# Designing a minibinder against a ferredoxin domain protein

A lone phenylalanine sits on a strand in this binding site, among aliphatic side chains and charged loops. The target is a 4Fe-4S ferredoxin iron-sulfur binding domain protein from Desulfovibrionaceae, and its partner is a 67-residue minibinder.

Target sequence: MEKPYFRPPGGGNEETFLKKCIHCGQCAQVCPYGSISLFPGGDPIQNGTPRIVPSDVPCYLCMRCPPVCPSGALDDVPIEKADMGFAILHKDECYTYQGTIICRTCFEKCPLRNSALILVKGQLPVITEACVGCGVCEYVCPKKAISTVPARQLLHSEK

Starting binder: QSLYAAYYSEATERYMIRLIFAIKMARHGKPVSKEELEELKRELERIEPPEELREILEKMLERLERQ

In silico complex, binder last:
Amino acid sequence: MEKPYFRPPGGGNEETFLKKCIHCGQCAQVCPYGSISLFPGGDPIQNGTPRIVPSDVPCYLCMRCPPVCPSGALDDVPIEKADMGFAILHKDECYTYQGTIICRTCFEKCPLRNSALILVKGQLPVITEACVGCGVCEYVCPKKAISTVPARQLLHSEK
Amino acid sequence: QSLYAAYYSEATERYMIRLIFAIKMARHGKPVSKEELEELKRELERIEPPEELREILEKMLERLERQ
Repeated sequence: MEKPYFRPPGGGNEETFLKKCIHCGQCAQVCPYGSISLFPGGDPIQNGTPRIVPSDVPCYLCMRCPPVCPSGALDDVPIEKADMGFAILHKDECYTYQGTIICRTCFEKCPLRNSALILVKGQLPVITEACVGCGVCEYVCPKKAISTVPARQLLHSEK
Repeated sequence: QSLYAAYYSEATERYMIRLIFAIKMARHGKPVSKEELEELKRELERIEPPEELREILEKMLERLERQ
């Protein structure tokens, strides 16, 4: 139970999200990809709150879930402000950076390609600050060269 | 190993990650200090990234400074 997870798009910071979420599960019901699951119990604050584990099923950025959130725990923001986290590319593991295979799979599948993920020199994937952390590139990378840092973990890095 | 693996240094790779992290932290209410911002500017000059990547990193620094 220690796989990285993040909140659905529009969740903002973790403290505010937990104050607003009413554990209704509407976000999970509306997700057409099954990307959102609910915490299964144990902690009454966490139980029934939504999570996305991008290694299992990433967020495809359809943006259906924020408008159905009745409490505003998910803000109805533009896709560019989904703010789930950001991806890190580990170039030493990447086919293209290794020079063994020309691979563009992360770029081709990125919902925000040419903004969050660009090709430098027309070939080399680079992740920019426009990345919202959806997890698609991590999920599709054949070398597992990409990891996603959830926005909720940014506050934990201060400990 | 590969010429593409040498396209930018390990120091540049760490710098890019640090810069994106700082931008995301600022968005979550934890802005960098003026001292840290000046350090990030100096580090960019020292790591000597390739021209195309340098332009990208300079734009990120401008975004961070605006926050």

All structures and binding effects here are computed, not measured, and may be mistaken. Replacements are always in the binder, and each mutant is built on and compared with the current lead, initially the starting binder.

## Mutant 1

Do phenylalanine in place of Tyr4, threonine in place of Tyr7 and leucine in place of Glu13 make a weaker binder?

Prediction: Yes, far weaker. Phe4 lacks the tyrosine hydroxyl and loses the hydrogen bond to target Gln123. The short Thr7 gives up target Val120, Lys121 and Leu124, while Leu13 cannot replace the hydrogen bond to target Lys91's backbone. Any of these losses could contribute.

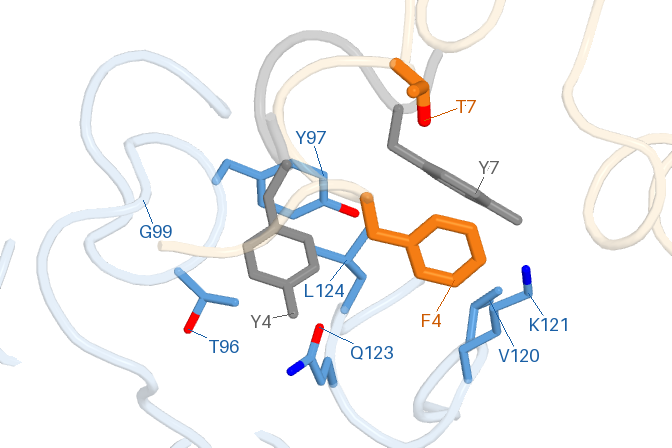
Phenylalanine replaces Tyr4 and threonine replaces Tyr7 near target Tyr97 and Leu124, with old side chains gray, new ones orange and the target blue. These views use one predicted model apiece and draw its polar contacts as dashes; a bond that most other predictions lack is treated as absent in the text.

## Mutant 2

Do leucine in place of Arg27 and arginine in place of Leu53 compromise recognition?

Prediction: Yes, recognition suffers. Arg27's salt bridge to target Asp83 disappears, and leucine finds no lasting partner. Arg53 hydrogen-bonds to target Ile127's backbone, but the binder also sits differently, which obscures the cause.

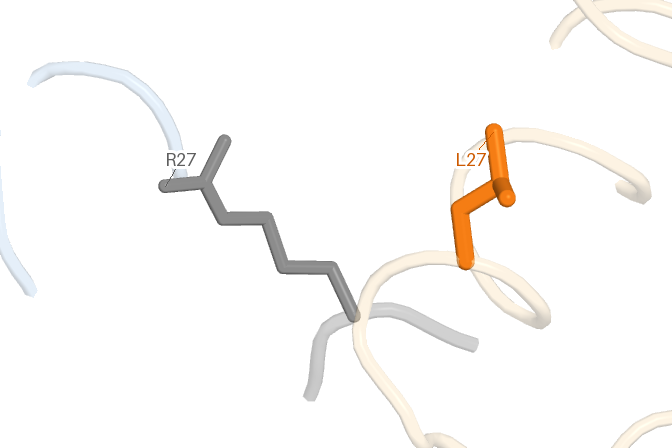
Leucine replaces Arg27, with the old binder laid onto the new pose.

## Mutant 3

True or false: methionine in place of both Tyr8 and Lys30, with arginine in place of Phe21, strengthens binding.

Prediction: True, and this becomes the current lead. Met8 preserves the contacts with target Lys91 and Tyr97. Position 21 moves from target Leu154 and Ser157 to Phe86, while Met30 trades a salt bridge with target Glu158 for packing against Leu155. Binder Met16 and Leu53 also gain nonpolar contacts, so broader packing may explain the improvement.

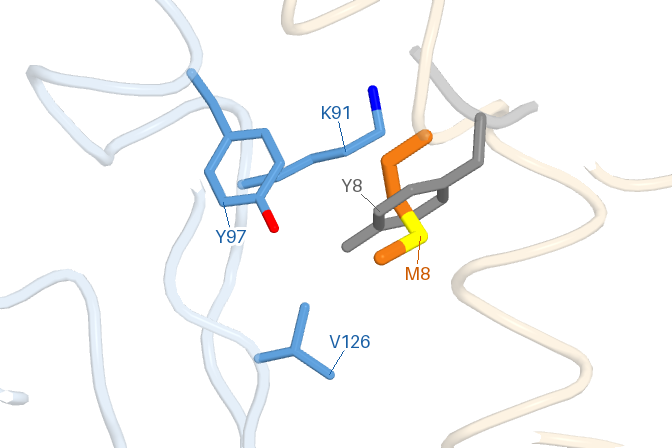
Methionine replaces Tyr8 near target Lys91, Tyr97 and Val126.

## Mutant 4

Would glutamate in place of Met25 and arginine in place of Lys59 improve on the current lead?

Prediction: No, it is a sideways step, and the lead stays. Glu25 rests against target Leu154 as methionine does. Arg59 adds a salt bridge to target Glu129, perhaps offset by binder Tyr4 leaving target Tyr97.

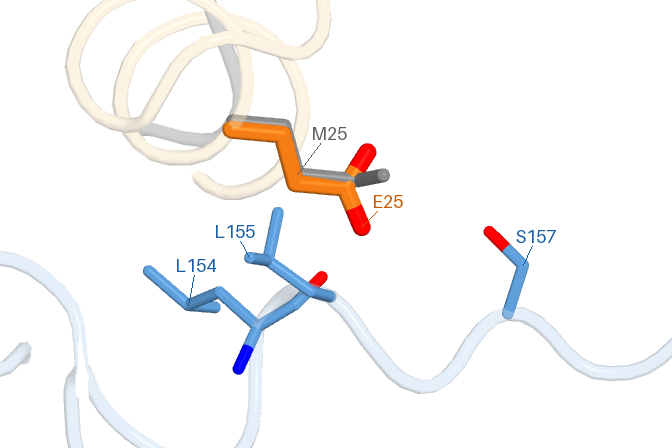
Glutamate replaces Met25 near target Leu154, Leu155 and Ser157.

## Mutant 5

Is binding better, worse or the same with tryptophan in place of Glu13, methionine in place of Ile17 and serine in place of Ile20?

Prediction: Far worse, with no reliable bound arrangement. In the lead, Ile17 meets target Ile88, and Ile20 covers target Phe86, Thr128 and Glu129. Small, polar serine probably underfills that patch, and bulky tryptophan may disrupt the hydrogen bond to target Lys91.

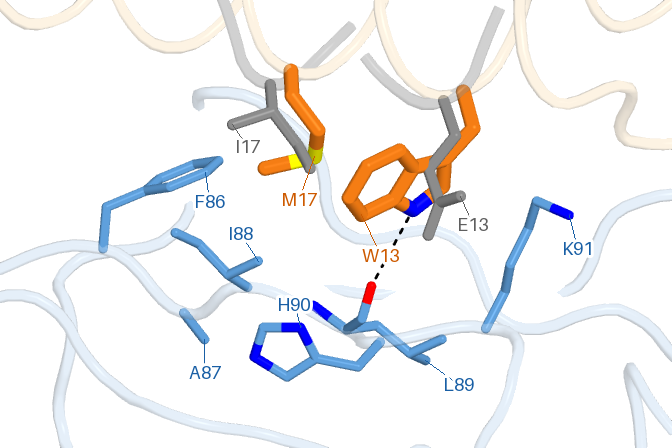
Tryptophan replaces Glu13 and methionine replaces Ile17 near target Phe86, Ile88 and Lys91.

## Mutant 6

Would discarding the mutant with glutamine in place of Tyr4, phenylalanine in place of Met8 and valine in place of Ile20 mean missing a better binder?

Prediction: No, binding declines. Gln4 only grazes target Tyr97 and loses Gln123 and Leu124, while the smaller Val20 loses target Thr128. Phe8 keeps methionine's contacts, making the other replacements likelier causes.

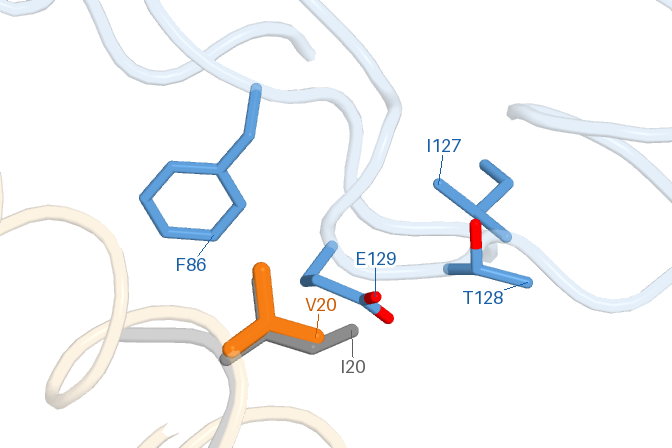
Valine replaces Ile20 near target Phe86, Thr128 and Glu129.

## Mutant 7

Do aspartate in place of Glu13, histidine in place of Met16 and arginine in place of His28 make a weaker binder?

Prediction: No, a stronger one, which becomes the current lead. Asp13 exchanges a hydrogen bond to target Lys91's backbone for a salt bridge with its side chain. His16 trades packing against target Val126 for a hydrogen bond to Ile127's backbone. Where His28 merely brushes the target, the longer Arg28 pairs with its Asp83 and hydrogen-bonds to its Asn13. These polar matches may share the credit.

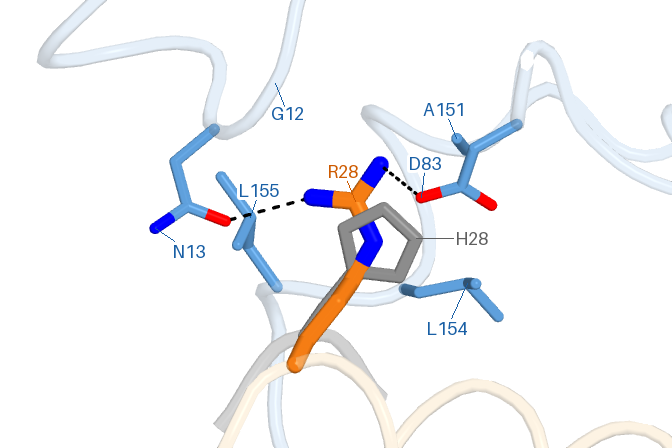
Arginine replaces His28 near target Asn13 and Asp83.

## Mutant 8

Do lysine in place of Tyr4, glutamate in place of Ile17 and methionine in place of Arg27 compromise recognition?

Prediction: Yes, severely, and the binder's placement becomes uncertain. Charges probably fit poorly where Tyr4 meets target Leu124 and Ile17 meets target Phe86 and Ile88. Methionine also cannot reproduce Arg27's hydrogen bond to target Glu129's backbone.

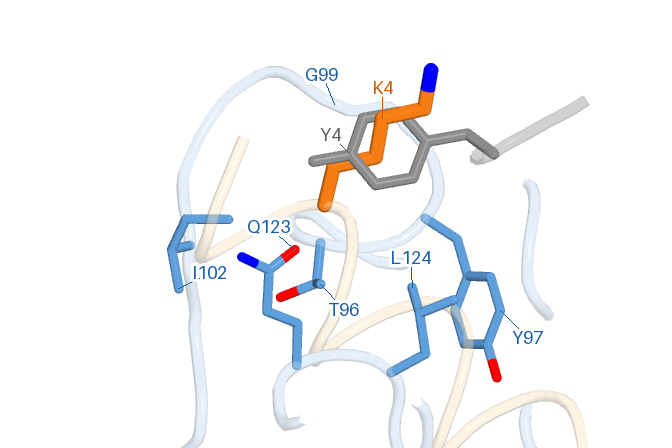
Lysine replaces Tyr4 near target Tyr97 and Leu124, overlaid on the lead's pose.

## Mutant 9

True or false: isoleucine in place of Met8, with lysine in place of Arg27, strengthens binding.

Prediction: False; binding gets much weaker. Ile8 keeps target Tyr97 but loses Lys91, and neighboring binder Tyr7 loses both, suggesting that the branched side chain disturbs the loop. Lys27 retains arginine's charge but not its hydrogen bond to target Glu129.

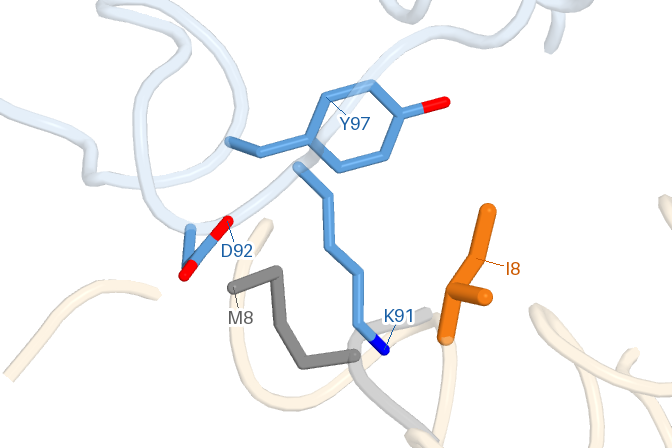
Isoleucine replaces Met8 near target Lys91, Asp92 and Tyr97.

## Mutant 10

Would proline in place of Leu3 and glutamate in place of Met25 improve on the current lead?

Prediction: Yes, and this mutant takes over as lead. Leu3 has no steady partner, whereas Pro3 lies against target Gly99, and binder Ser2 and Tyr4 pick up target Gln98 and Tyr97. Glu25 keeps target Leu154 and adds packing against Leu155 and a hydrogen bond to its backbone. Glu25 also appears in the neutral mutant 4, so proline may help by stiffening the loop, though the backgrounds differ.

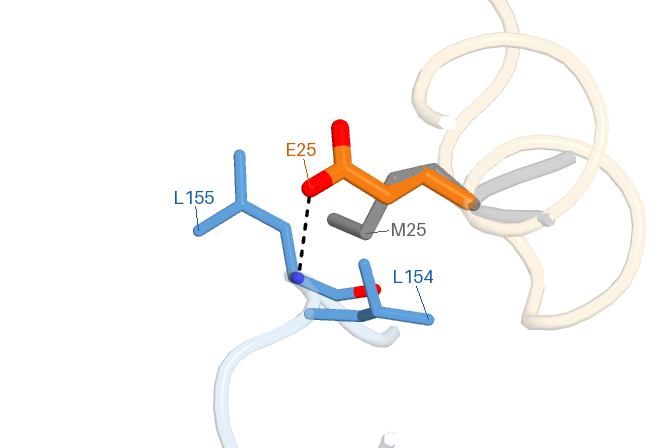
Glutamate replaces Met25 near target Leu154 and Leu155.

## Mutant 11

Is binding better, worse or the same with arginine in place of both His16 and Met30, and glutamate in place of Arg21?

Prediction: Worse. Arg16 keeps the hydrogen bond to target Ile127, and position 21 shifts from target Leu154 to Phe86. Met30 lies along target Leu155, His156 and Ser157, whereas Arg30 only skims Leu155. That loss may matter, as may lost contacts at binder Pro3 and Tyr7.

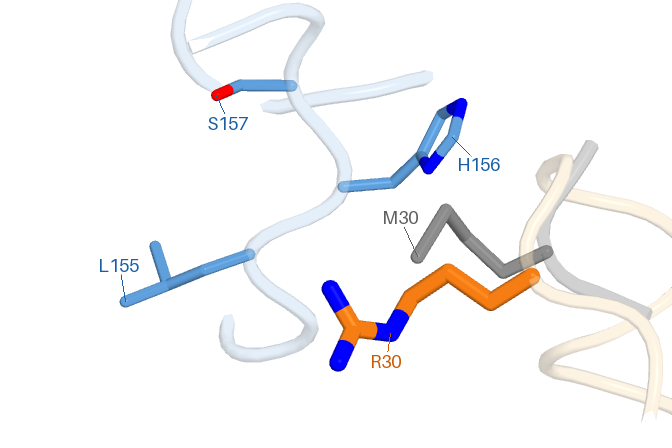
Arginine replaces Met30 near target Leu155, His156 and Ser157.

## Mutant 12

Would skipping the mutant with glutamate in place of Lys24 and arginine in place of Ile56 mean overlooking a better binder?

Prediction: No, binding declines sharply, and no dependable complex emerges. Lys24 lies against target Phe86 and Leu154 and hydrogen-bonds to the backbone of Glu129 and Cys131, a donor role glutamate cannot fill. Arg56 puts charge where isoleucine meets target Ile118. Either could be responsible.

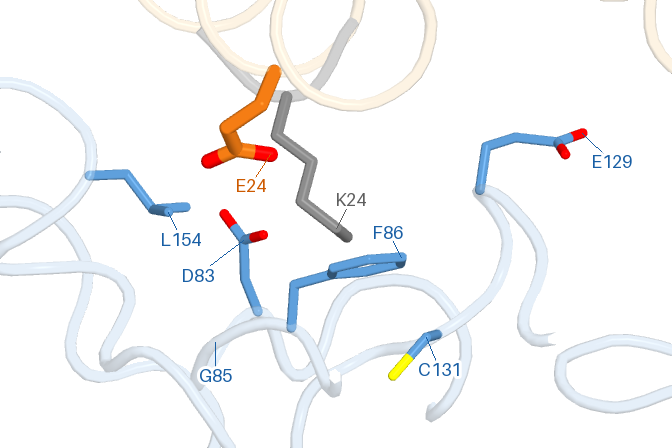
Glutamate replaces Lys24 near target Phe86, Glu129 and Cys131.

## Mutant 13

Do threonine in place of both Asp13 and Leu53, and tyrosine in place of Arg21, make a weaker binder?

Prediction: Yes, weaker. Thr13 reduces the salt bridge with target Lys91 to a hydrogen bond, and Thr53 loses leucine's faint contacts. Tyr21 keeps target Leu154 and adds Phe86, apparently too little to compensate.

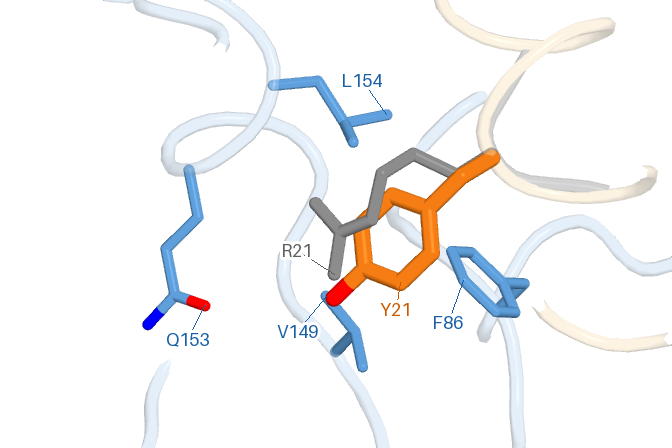
Tyrosine replaces Arg21 near target Phe86 and Leu154.

## Mutant 14

Do threonine in place of His16, aspartate in place of Arg28 and isoleucine in place of Glu52 compromise recognition?

Prediction: Yes, greatly. Thr16 loses the hydrogen bond to target Ile127, and Ile52 keeps packing but forfeits the salt bridge with target Lys121. Asp28 sets a negative charge beside target Asp83, probably turning attraction into repulsion.

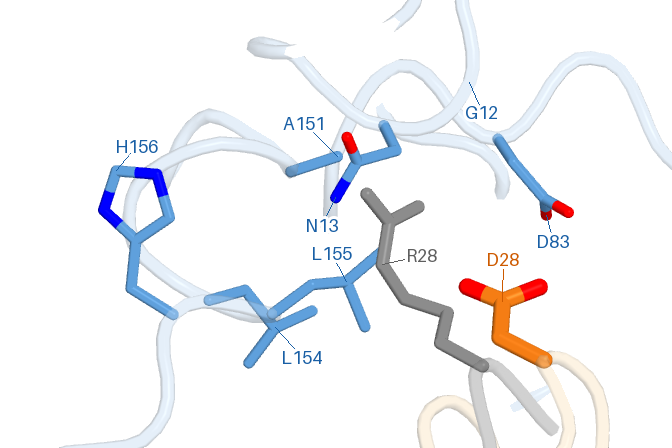
Aspartate replaces Arg28 near target Asp83, Leu154 and His156.

## Mutant 15

True or false: threonine in place of Ser2, aspartate in place of Gly29 and glutamine in place of Glu52 strengthen binding.

Prediction: False; binding is far weaker, with no trustworthy pose. Neutral glutamine cannot keep Glu52's salt bridge to target Lys121. Threonine could plausibly keep Ser2's hydrogen bond to target Tyr97. Gly29 scarcely meets target Ser157, so contacts say little there, although its loop may need glycine's flexibility.

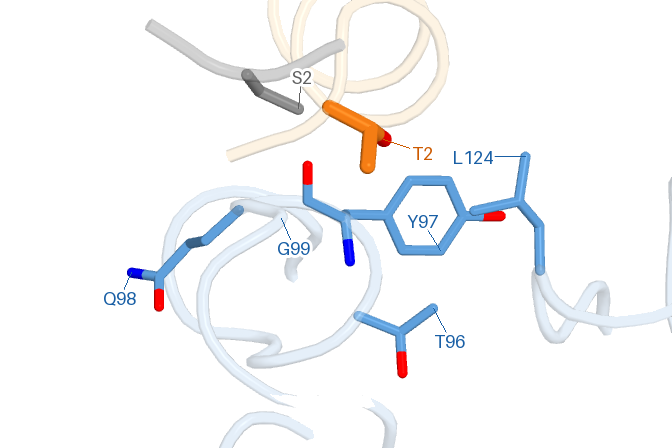
Threonine replaces Ser2 near target Tyr97 and Gln98, overlaid on the lead's pose.

## Mutant 16

Would proline in place of Asp13 and arginine in place of Ile20 improve on the current lead?

Prediction: No, it is a major setback, and the binder cannot be placed reliably. Proline removes the charge that pairs with target Lys91 and may distort the first helix. Arginine is probably too long and polar for Ile20's seat against target Phe86 and Ile127 through Glu129.

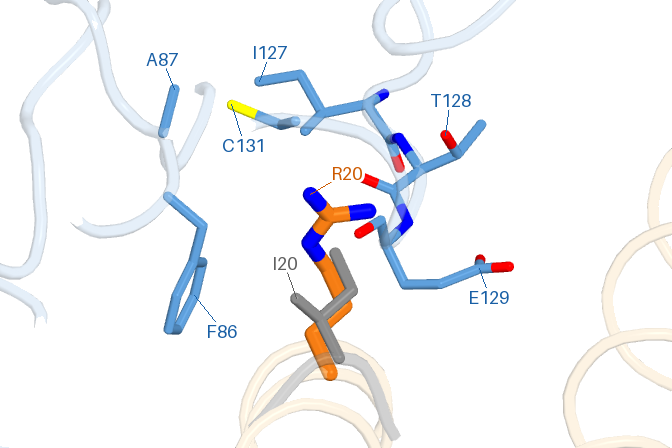
Arginine replaces Ile20 near target Phe86 and Ile127, overlaid on the lead's pose.

## What this target wants

The best design is mutant 10, which also carries the replacements of mutants 3 and 7 and is predicted to bind far better than the start.

Final binder: QSPYAAYMSEATDRYHIRLIRAIKEARRGMPVSKEELEELKRELERIEPPEELREILEKMLERLERQ

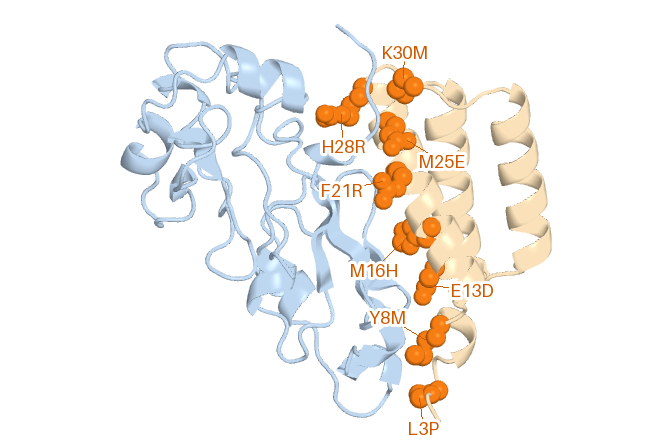
The final complex shows the target in pale blue, the binder in pale orange and side chains changed from the start as orange spheres.

Because replacements come in groups, single-position preferences are inferences. The predictions favor a first helix with hydrophobic Ile17 and Ile20 around target Phe86, and Lys24 donating hydrogen bonds to the nearby target backbone. Around this core they favor matched polar partners: binder Asp13 with target Lys91, His16 with target Ile127's backbone, Arg28 with target Asp83 and Glu52 with target Lys121.

At one edge, they favor binder Pro3, Tyr4, Tyr7 and an unbranched Met8 around target Tyr97 and Leu124. At the other, binder Glu25 and Met30 follow the target loop around Leu155. They disfavor charge at binder positions 17, 20 and 56, a smaller side chain at 20, acids at 24 or 28, and loss of the tyrosines at 4 and 7.